User: The target is a ribosomal subunit interface protein from Pseudoxanthomonas wuyuanensis, possibly just one domain of it: MTPFPLKITFQGMDASPALQADIEQHAAKLERFAPRLTACSVSVQQSERRHQKGNRYLVRIHATLPGGEIEAGHTAAPDRSHEDPYVAVRDAFTALRRQLEDFVRIQRGDVKRHSLASPPP

The starting binder is this nanobody: QVQLQESGGGLEQPGGSLRLSCATSGVLSRFDAVGWYRQAPGKQRELVATFSRGGRTKYADFVEGRFTISRDNAKNTVYLQMNGLRPEDTAVYYCHAALIYDGGENKIKYWGQGTQVTVSS

In silico complex, binder last:
Amino acid sequence: MTPFPLKITFQGMDASPALQADIEQHAAKLERFAPRLTACSVSVQQSERRHQKGNRYLVRIHATLPGGEIEAGHTAAPDRSHEDPYVAVRDAFTALRRQLEDFVRIQRGDVKRHSLASPPP
Amino acid sequence: QVQLQESGGGLEQPGGSLRLSCATSGVLSRFDAVGWYRQAPGKQRELVATFSRGGRTKYADFVEGRFTISRDNAKNTVYLQMNGLRPEDTAVYYCHAALIYDGGENKIKYWGQGTQVTVSS
């Protein structure tokens, strides 16, 4: 059970109990990074049904916190094939964790962003 | 915390004017977009006006030239001058600031608590 409401939606594919359990595990780990999360919504979309070898999976996460919200997903980089939905999920949650760190830092008054500009140590 | 504090709402007559202010606790110019959204009862929150990092402004079609967004970076404040008010402008107006990553796939959004604008005869 996550410490916050979690909604999981599958589009262009049947719901997968195994993938749902994996998403729940990733979401449960978010408490360590952002104990103030109030809700999380995860969308898994199978993006192509024809002409391509293998289907691709697009994962998007919408998270809410006091004072704001985050939209996160794996990058649209074409050299990364997300034919494995478990990899697509992992990458989307990696992006979310990065943005949660930035959200908290900026919320404290520090305007630097880890994901776009790394300050010198 | 990043704090977005709206002020300047209130009751006004049709054709009247109001100036909304949003004070930010962080450096205003470091956000990729700042602006205003509004939400009327029973409706979805909708864009009113934004100011991008590059200085471009964008207005919703319903503004019809009646509202002007501006900012004062020295005061970390964004303004919405509202002229020619109509009853359909009645809504809660929210200050908004955003950080945008990875070509728009990843976003952090901050919201103020809102200020009520009521336009009635």

How does it sit on the target?

Model: The structures and binding outcomes here all come from computation, not experiment. Numbering is sequential along each chain, with no antibody scheme.

The nanobody binds mainly through CDR3. Its K107 and K109 pair backbone to backbone with a target strand at E71 and E69, and both form salt bridges with E71. Binder L99, Y101, I108 and Y110 lie against a target helix carrying Q99, D102, F103 and I106. Each candidate is compared with the reference, the best design so far.

User: Is S29N an improvement or a regression over the starting design?

Model: A predicted improvement, so it becomes the reference. Neither residue at this CDR1 position keeps a steady hold on the target. Elsewhere, binder Q1 gains a backbone hydrogen bond with target R108, and binder W111 stops packing against target E69. The contacts don't clearly explain the gain.

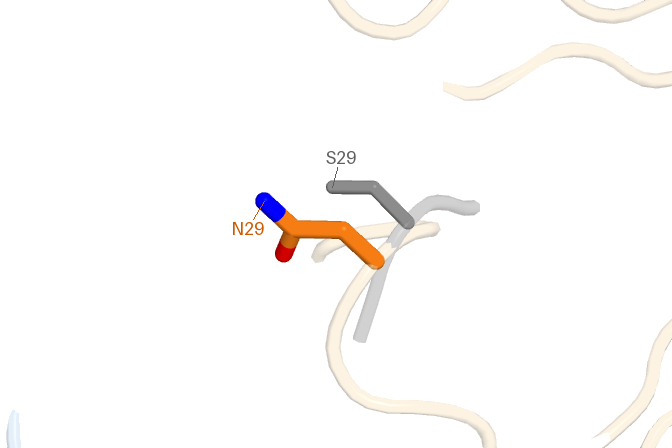
S29N, with no target residue near enough to draw; close-ups show the old side chain in gray, the new in orange and target residues in blue. In every panel, a dashed line is a polar contact in that particular model; the text follows the consensus of the predictions, so the two can differ.

User: How would you describe the impact of L99A on binding?

Model: Strongly negative, by prediction. Binder L99 rests against target I106, and with alanine no reliable binding pose emerges. The larger side chain may supply hydrophobic contact or prop up CDR3.

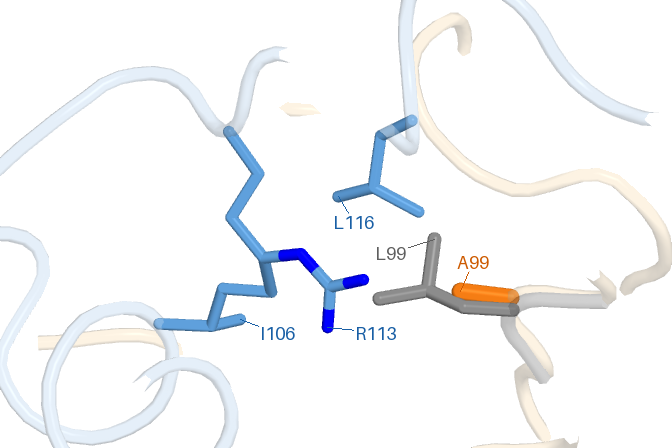
L99A with target I106, R113 and L116.

User: If we swap in K107D, does the binder hold on any differently?

Model: Yes, it is predicted to lose much of its hold, leaving no convincing pose. Binder K107 pairs with the backbone of target E71, lies along that residue and hydrogen bonds through its backbone to target Q99. Aspartate puts a negative charge beside a glutamate, so repulsion is a likely cause.

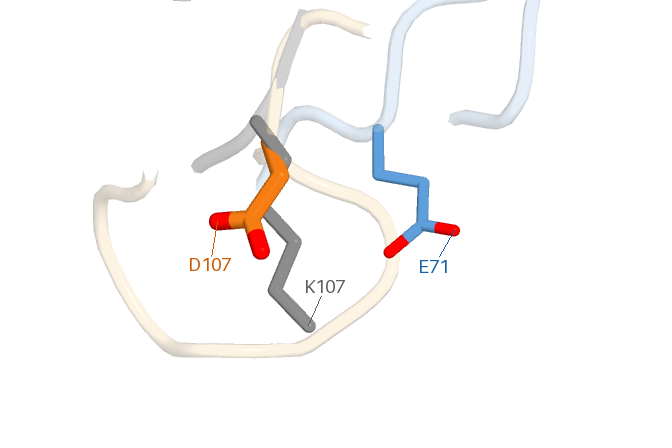
K107D laid onto the reference's pose, beside target E71.

User: Suppose someone swapped in I108E. Would that be an upgrade?

Model: No, a large predicted downgrade. Binder I108 nestles against target Q99 and F103, whereas the glutamate candidate finds no dependable pose. Burying a charge against a phenyl ring is probably too costly.

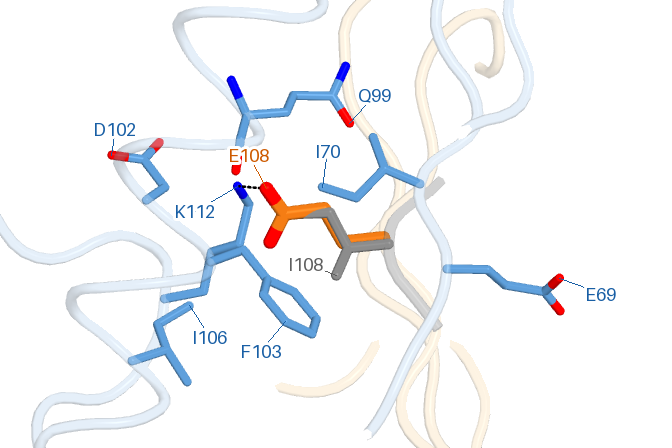
I108E among target E69, I70, Q99, D102, F103 and I106.

User: Is Y110W an improvement or a regression?

Model: A computed improvement, and it joins N29 in the reference. Tryptophan keeps tyrosine's packing on target F103 and I106 but gives up the hydrogen bond to the F103 backbone. Binder Q1 shifts its backbone bond from target R108 to Q107, and binder N106 stops packing against target Q99. The broader ring plausibly covers this hydrophobic patch better.

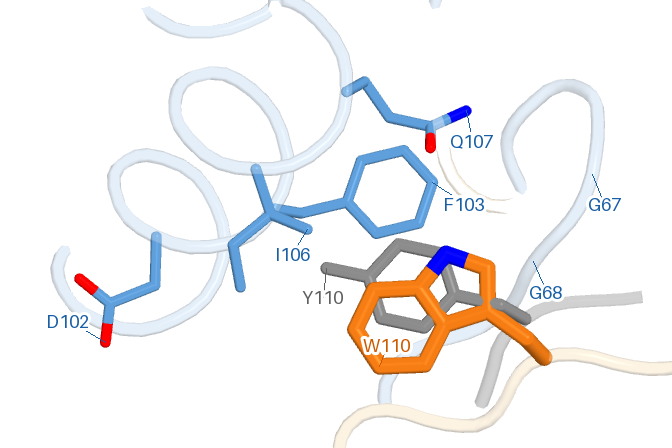
Y110W with target G67, G68, F103, I106 and Q107.

User: What impact does N106L have?

Model: A sharply negative one, the predictions suggest, with no credible pose. Binder N106 sits against target A72 and hydrogen bonds to the backbone of G73. Leucine is similar in size but has no polar side-chain group, which suggests this spot needs a hydrogen-bonding partner.

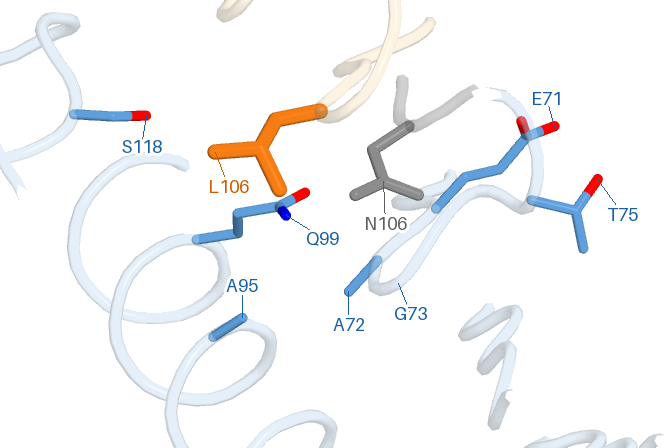
N106L near target E71, A72, G73, T75 and Q99.

User: Does Y101V change the binder's hold?

Model: Yes, the modelled hold is far weaker. Binder Y101 lies against target Q99 and hydrogen bonds to target D102; with valine, the complex has no reliable arrangement. Valine lacks both ring and hydroxyl, so either loss could be responsible.

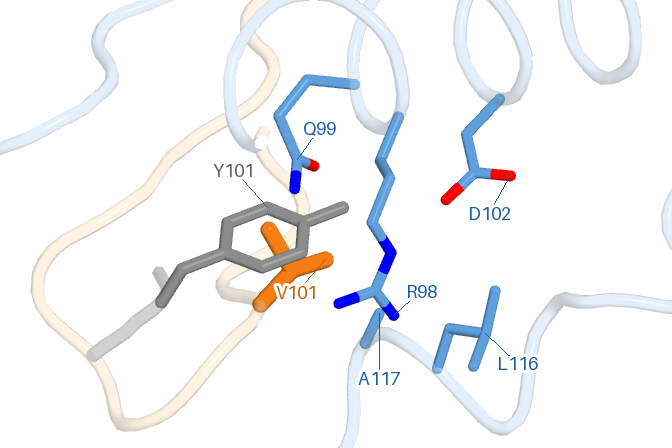
Y101V with target R98, Q99 and D102.

User: Would K107R and K109R together be an upgrade?

Model: Yes, a predicted upgrade, and both enter the reference. Binder R107 keeps the backbone bonds to target E71 and Q99. Binder R109 keeps the backbone pairing and packing with target E69 and the salt bridge to E71, though it no longer packs against E71. Arginine's broad charged group may suit this acidic strand, but the contacts change little, and neither substitution can be credited alone.

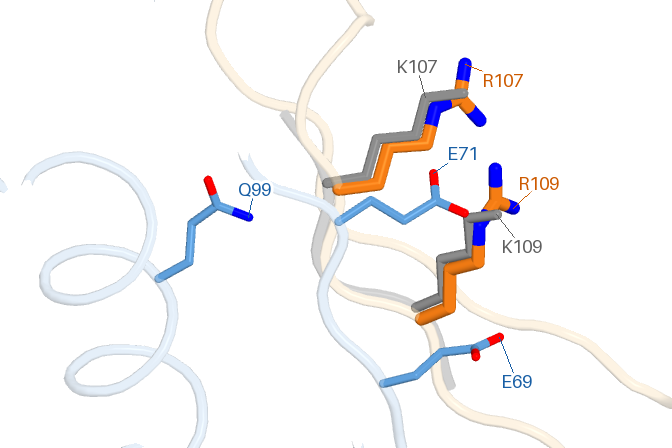
K107R and K109R with target E69, E71 and Q99.

User: Is Y101L with D102E an improvement or a regression?

Model: A large predicted regression, with no trustworthy pose. In the reference, binder Y101 lies along target R98 and Q99 and bonds to target D102, while the binder's own D102 touches target T75. Leucine cannot make tyrosine's hydrogen bond, but this pair doesn't separate the two effects.

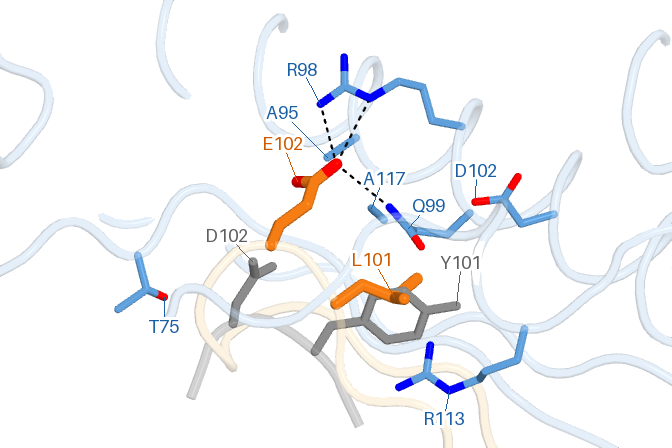
Y101L and D102E near target T75, R98, Q99 and D102.

User: How would you describe the impact of L99P?

Model: Very negative, as modelled; no convincing pose forms. Binder L99 now only grazes target I106, so lost contact hardly explains this. Proline restricts the backbone and removes its amide hydrogen, which may distort the base of CDR3.

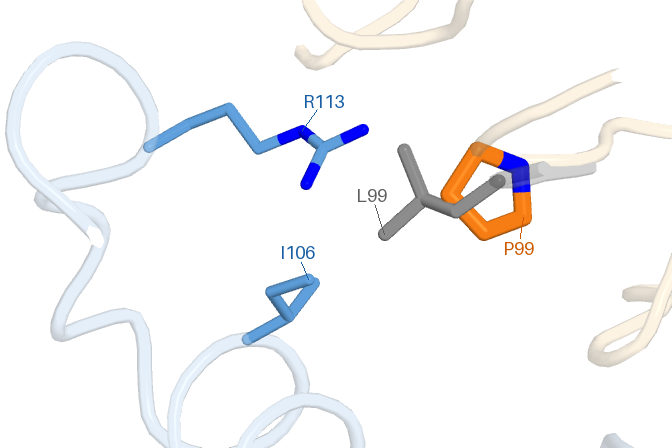
L99P laid onto the reference's pose, near target I106 and R113.

User: With Y101L alone, does the binder hold on differently?

Model: Yes, its predicted hold drops steeply, again without a dependable pose. Replacing the tyrosine that meets target R98, Q99 and D102 is enough to do this without D102E. A hydrophobic side chain alone apparently won't serve.

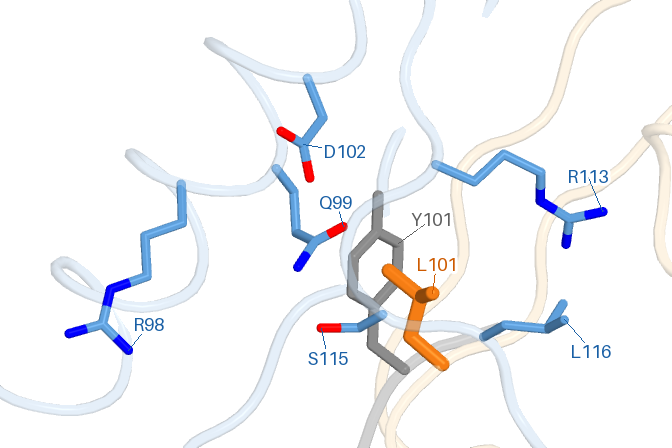
Y101L with target R98, Q99 and D102.

User: Suppose someone swapped in D102G. An upgrade?

Model: No, more of a wash in the predictions, so the reference stays. Binder D102 leans on target T75, and glycine makes no lasting contact. That interaction seems to contribute little.

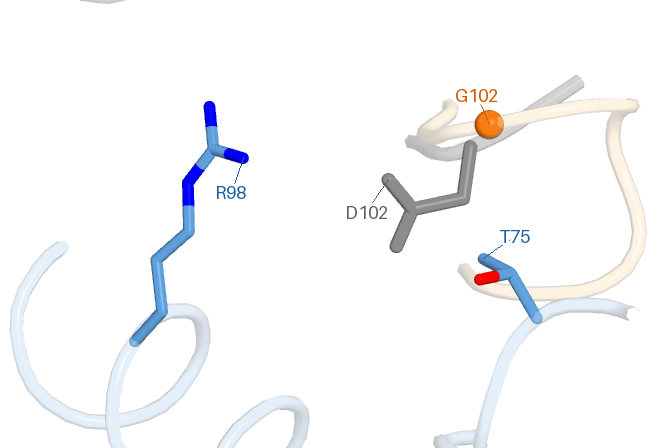
D102G near target T75 and R98.

User: Is Y101F with R109Y an improvement or a regression?

Model: A large computed regression. Binder F101 still meets target Q99 but loses the R98 packing and the hydrogen bond to target D102. Binder Y109 keeps the backbone pairing with target E69 and lies against E69 and E71, without the salt bridge. Elsewhere, binder E105 gains a salt bridge to target R60, and binder N106 leaves target A72. Each substitution removes a polar interaction, so either could contribute.

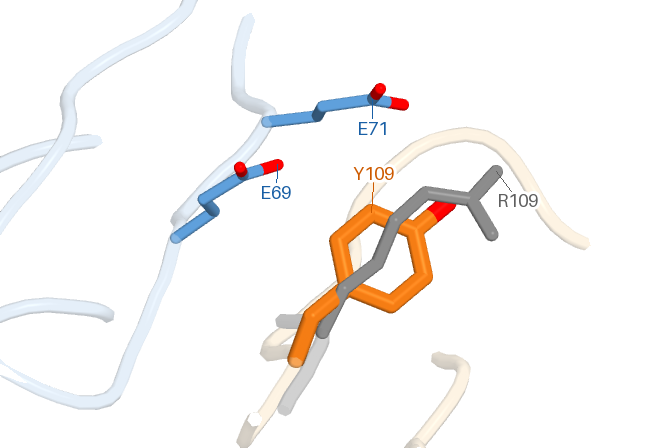
R109Y, from the Y101F and R109Y pair, with target E69 and E71.

User: What is the impact of W110V?

Model: Negative, according to the predictions. Binder W110 covers target F103 and I106 and, in this reference, hydrogen bonds to target Q107. Valine only brushes target G67, G68 and F103, and binder R107 loses its bond to target Q99. New contacts from binder V2 to target I106 and binder E105 to target H74 don't compensate. Valine is probably too small for the patch.

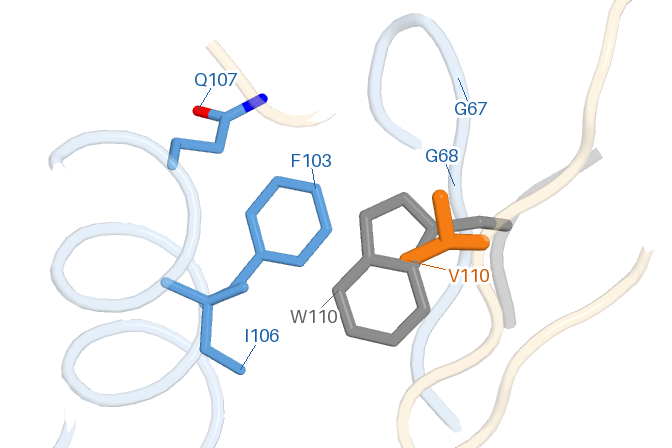
W110V with target G67, G68, F103, I106 and Q107.

User: If we swap in R109N, is the hold any different?

Model: Yes, it is expected to weaken. Asparagine preserves the backbone pairing and packing with target E69 but loses the salt bridge to E71. With the other contacts intact, the positive charge appears to matter in its own right.

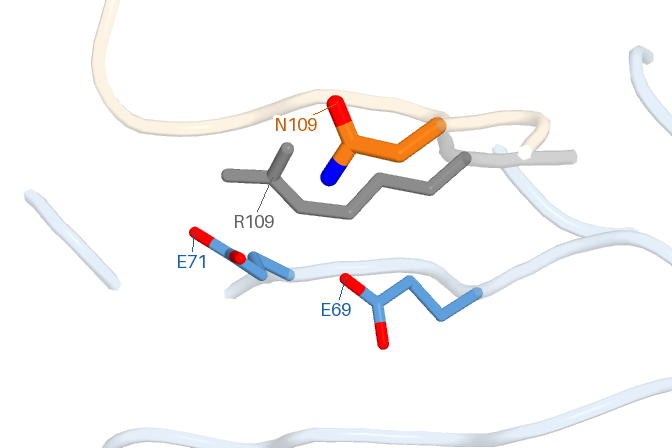
R109N with target E69 and E71.

User: Would L99H be an upgrade?

Model: No, a predicted downgrade. Histidine loses leucine's light touch on target I106, although binder N106 gains a hydrogen bond to the backbone of target H74. A pose survives, unlike with alanine or proline, so bulk here may help support the loop, with leucine fitting best.

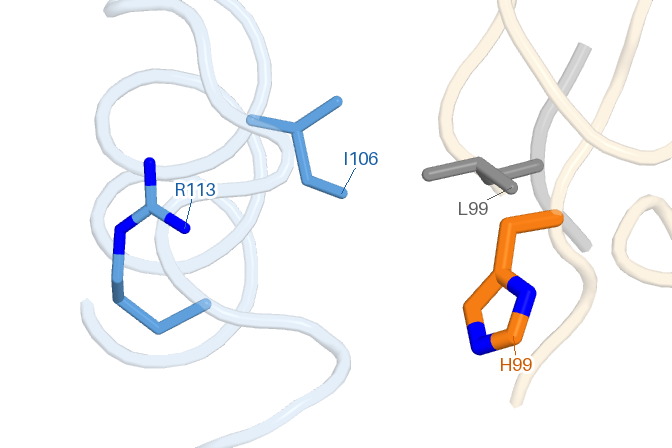
L99H near target I106 and R113.

User: Is Y101F alone an improvement or a regression?

Model: A large predicted regression, even without R109Y. The ring stays against target Q99, but the R98 packing and the hydrogen bond to target D102 disappear. Only the hydroxyl is removed, so it very likely anchors this residue. That also fits the valine and leucine results.

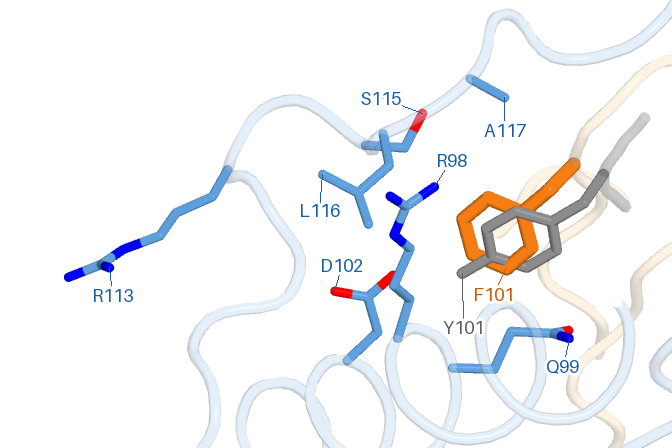
Y101F with target R98, Q99 and D102.

User: Which design comes out best?

Model: The one carrying S29N, K107R, K109R and Y110W: QVQLQESGGGLEQPGGSLRLSCATSGVLNRFDAVGWYRQAPGKQRELVATFSRGGRTKYADFVEGRFTISRDNAKNTVYLQMNGLRPEDTAVYYCHAALIYDGGENRIRWWGQGTQVTVSS

It is predicted to bind far better than the starting design, with moderate confidence in the modelled interface.

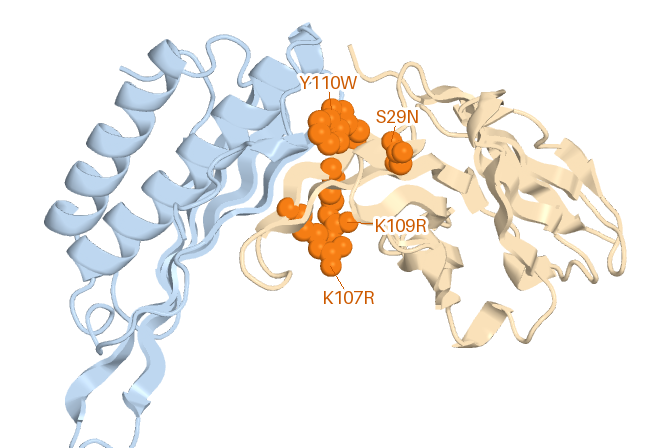
The whole final complex, with the target pale blue, the binder pale orange and side chains that differ from the start as orange spheres.

User: What does this target want from a binder?

Model: The predictions favor a CDR3 that pairs with the target's acidic strand while covering the neighboring helix. Along the strand, they favor positive side chains at binder positions 107 and 109, near target E69 and E71, with the arginine pair ahead of the lysines. Binder N106 suits the polar backbone at target G73.

Against the helix, they favor tyrosine at binder 101 for its hydrogen bond to target D102, hydrophobic isoleucine at 108 against target F103, and a large aromatic at 110, preferably tryptophan, over target F103 and I106. Leucine is preferred at binder 99 despite its slight contact. Asparagine at binder 29 helps for unclear reasons, and binder 102 tolerates glycine.

The predictions argue against acidic residues at binder 107 or 108, losing the charge at 109, leucine at 106, a small side chain at 110, replacing L99 with alanine, proline or histidine, and removing the hydroxyl of Y101.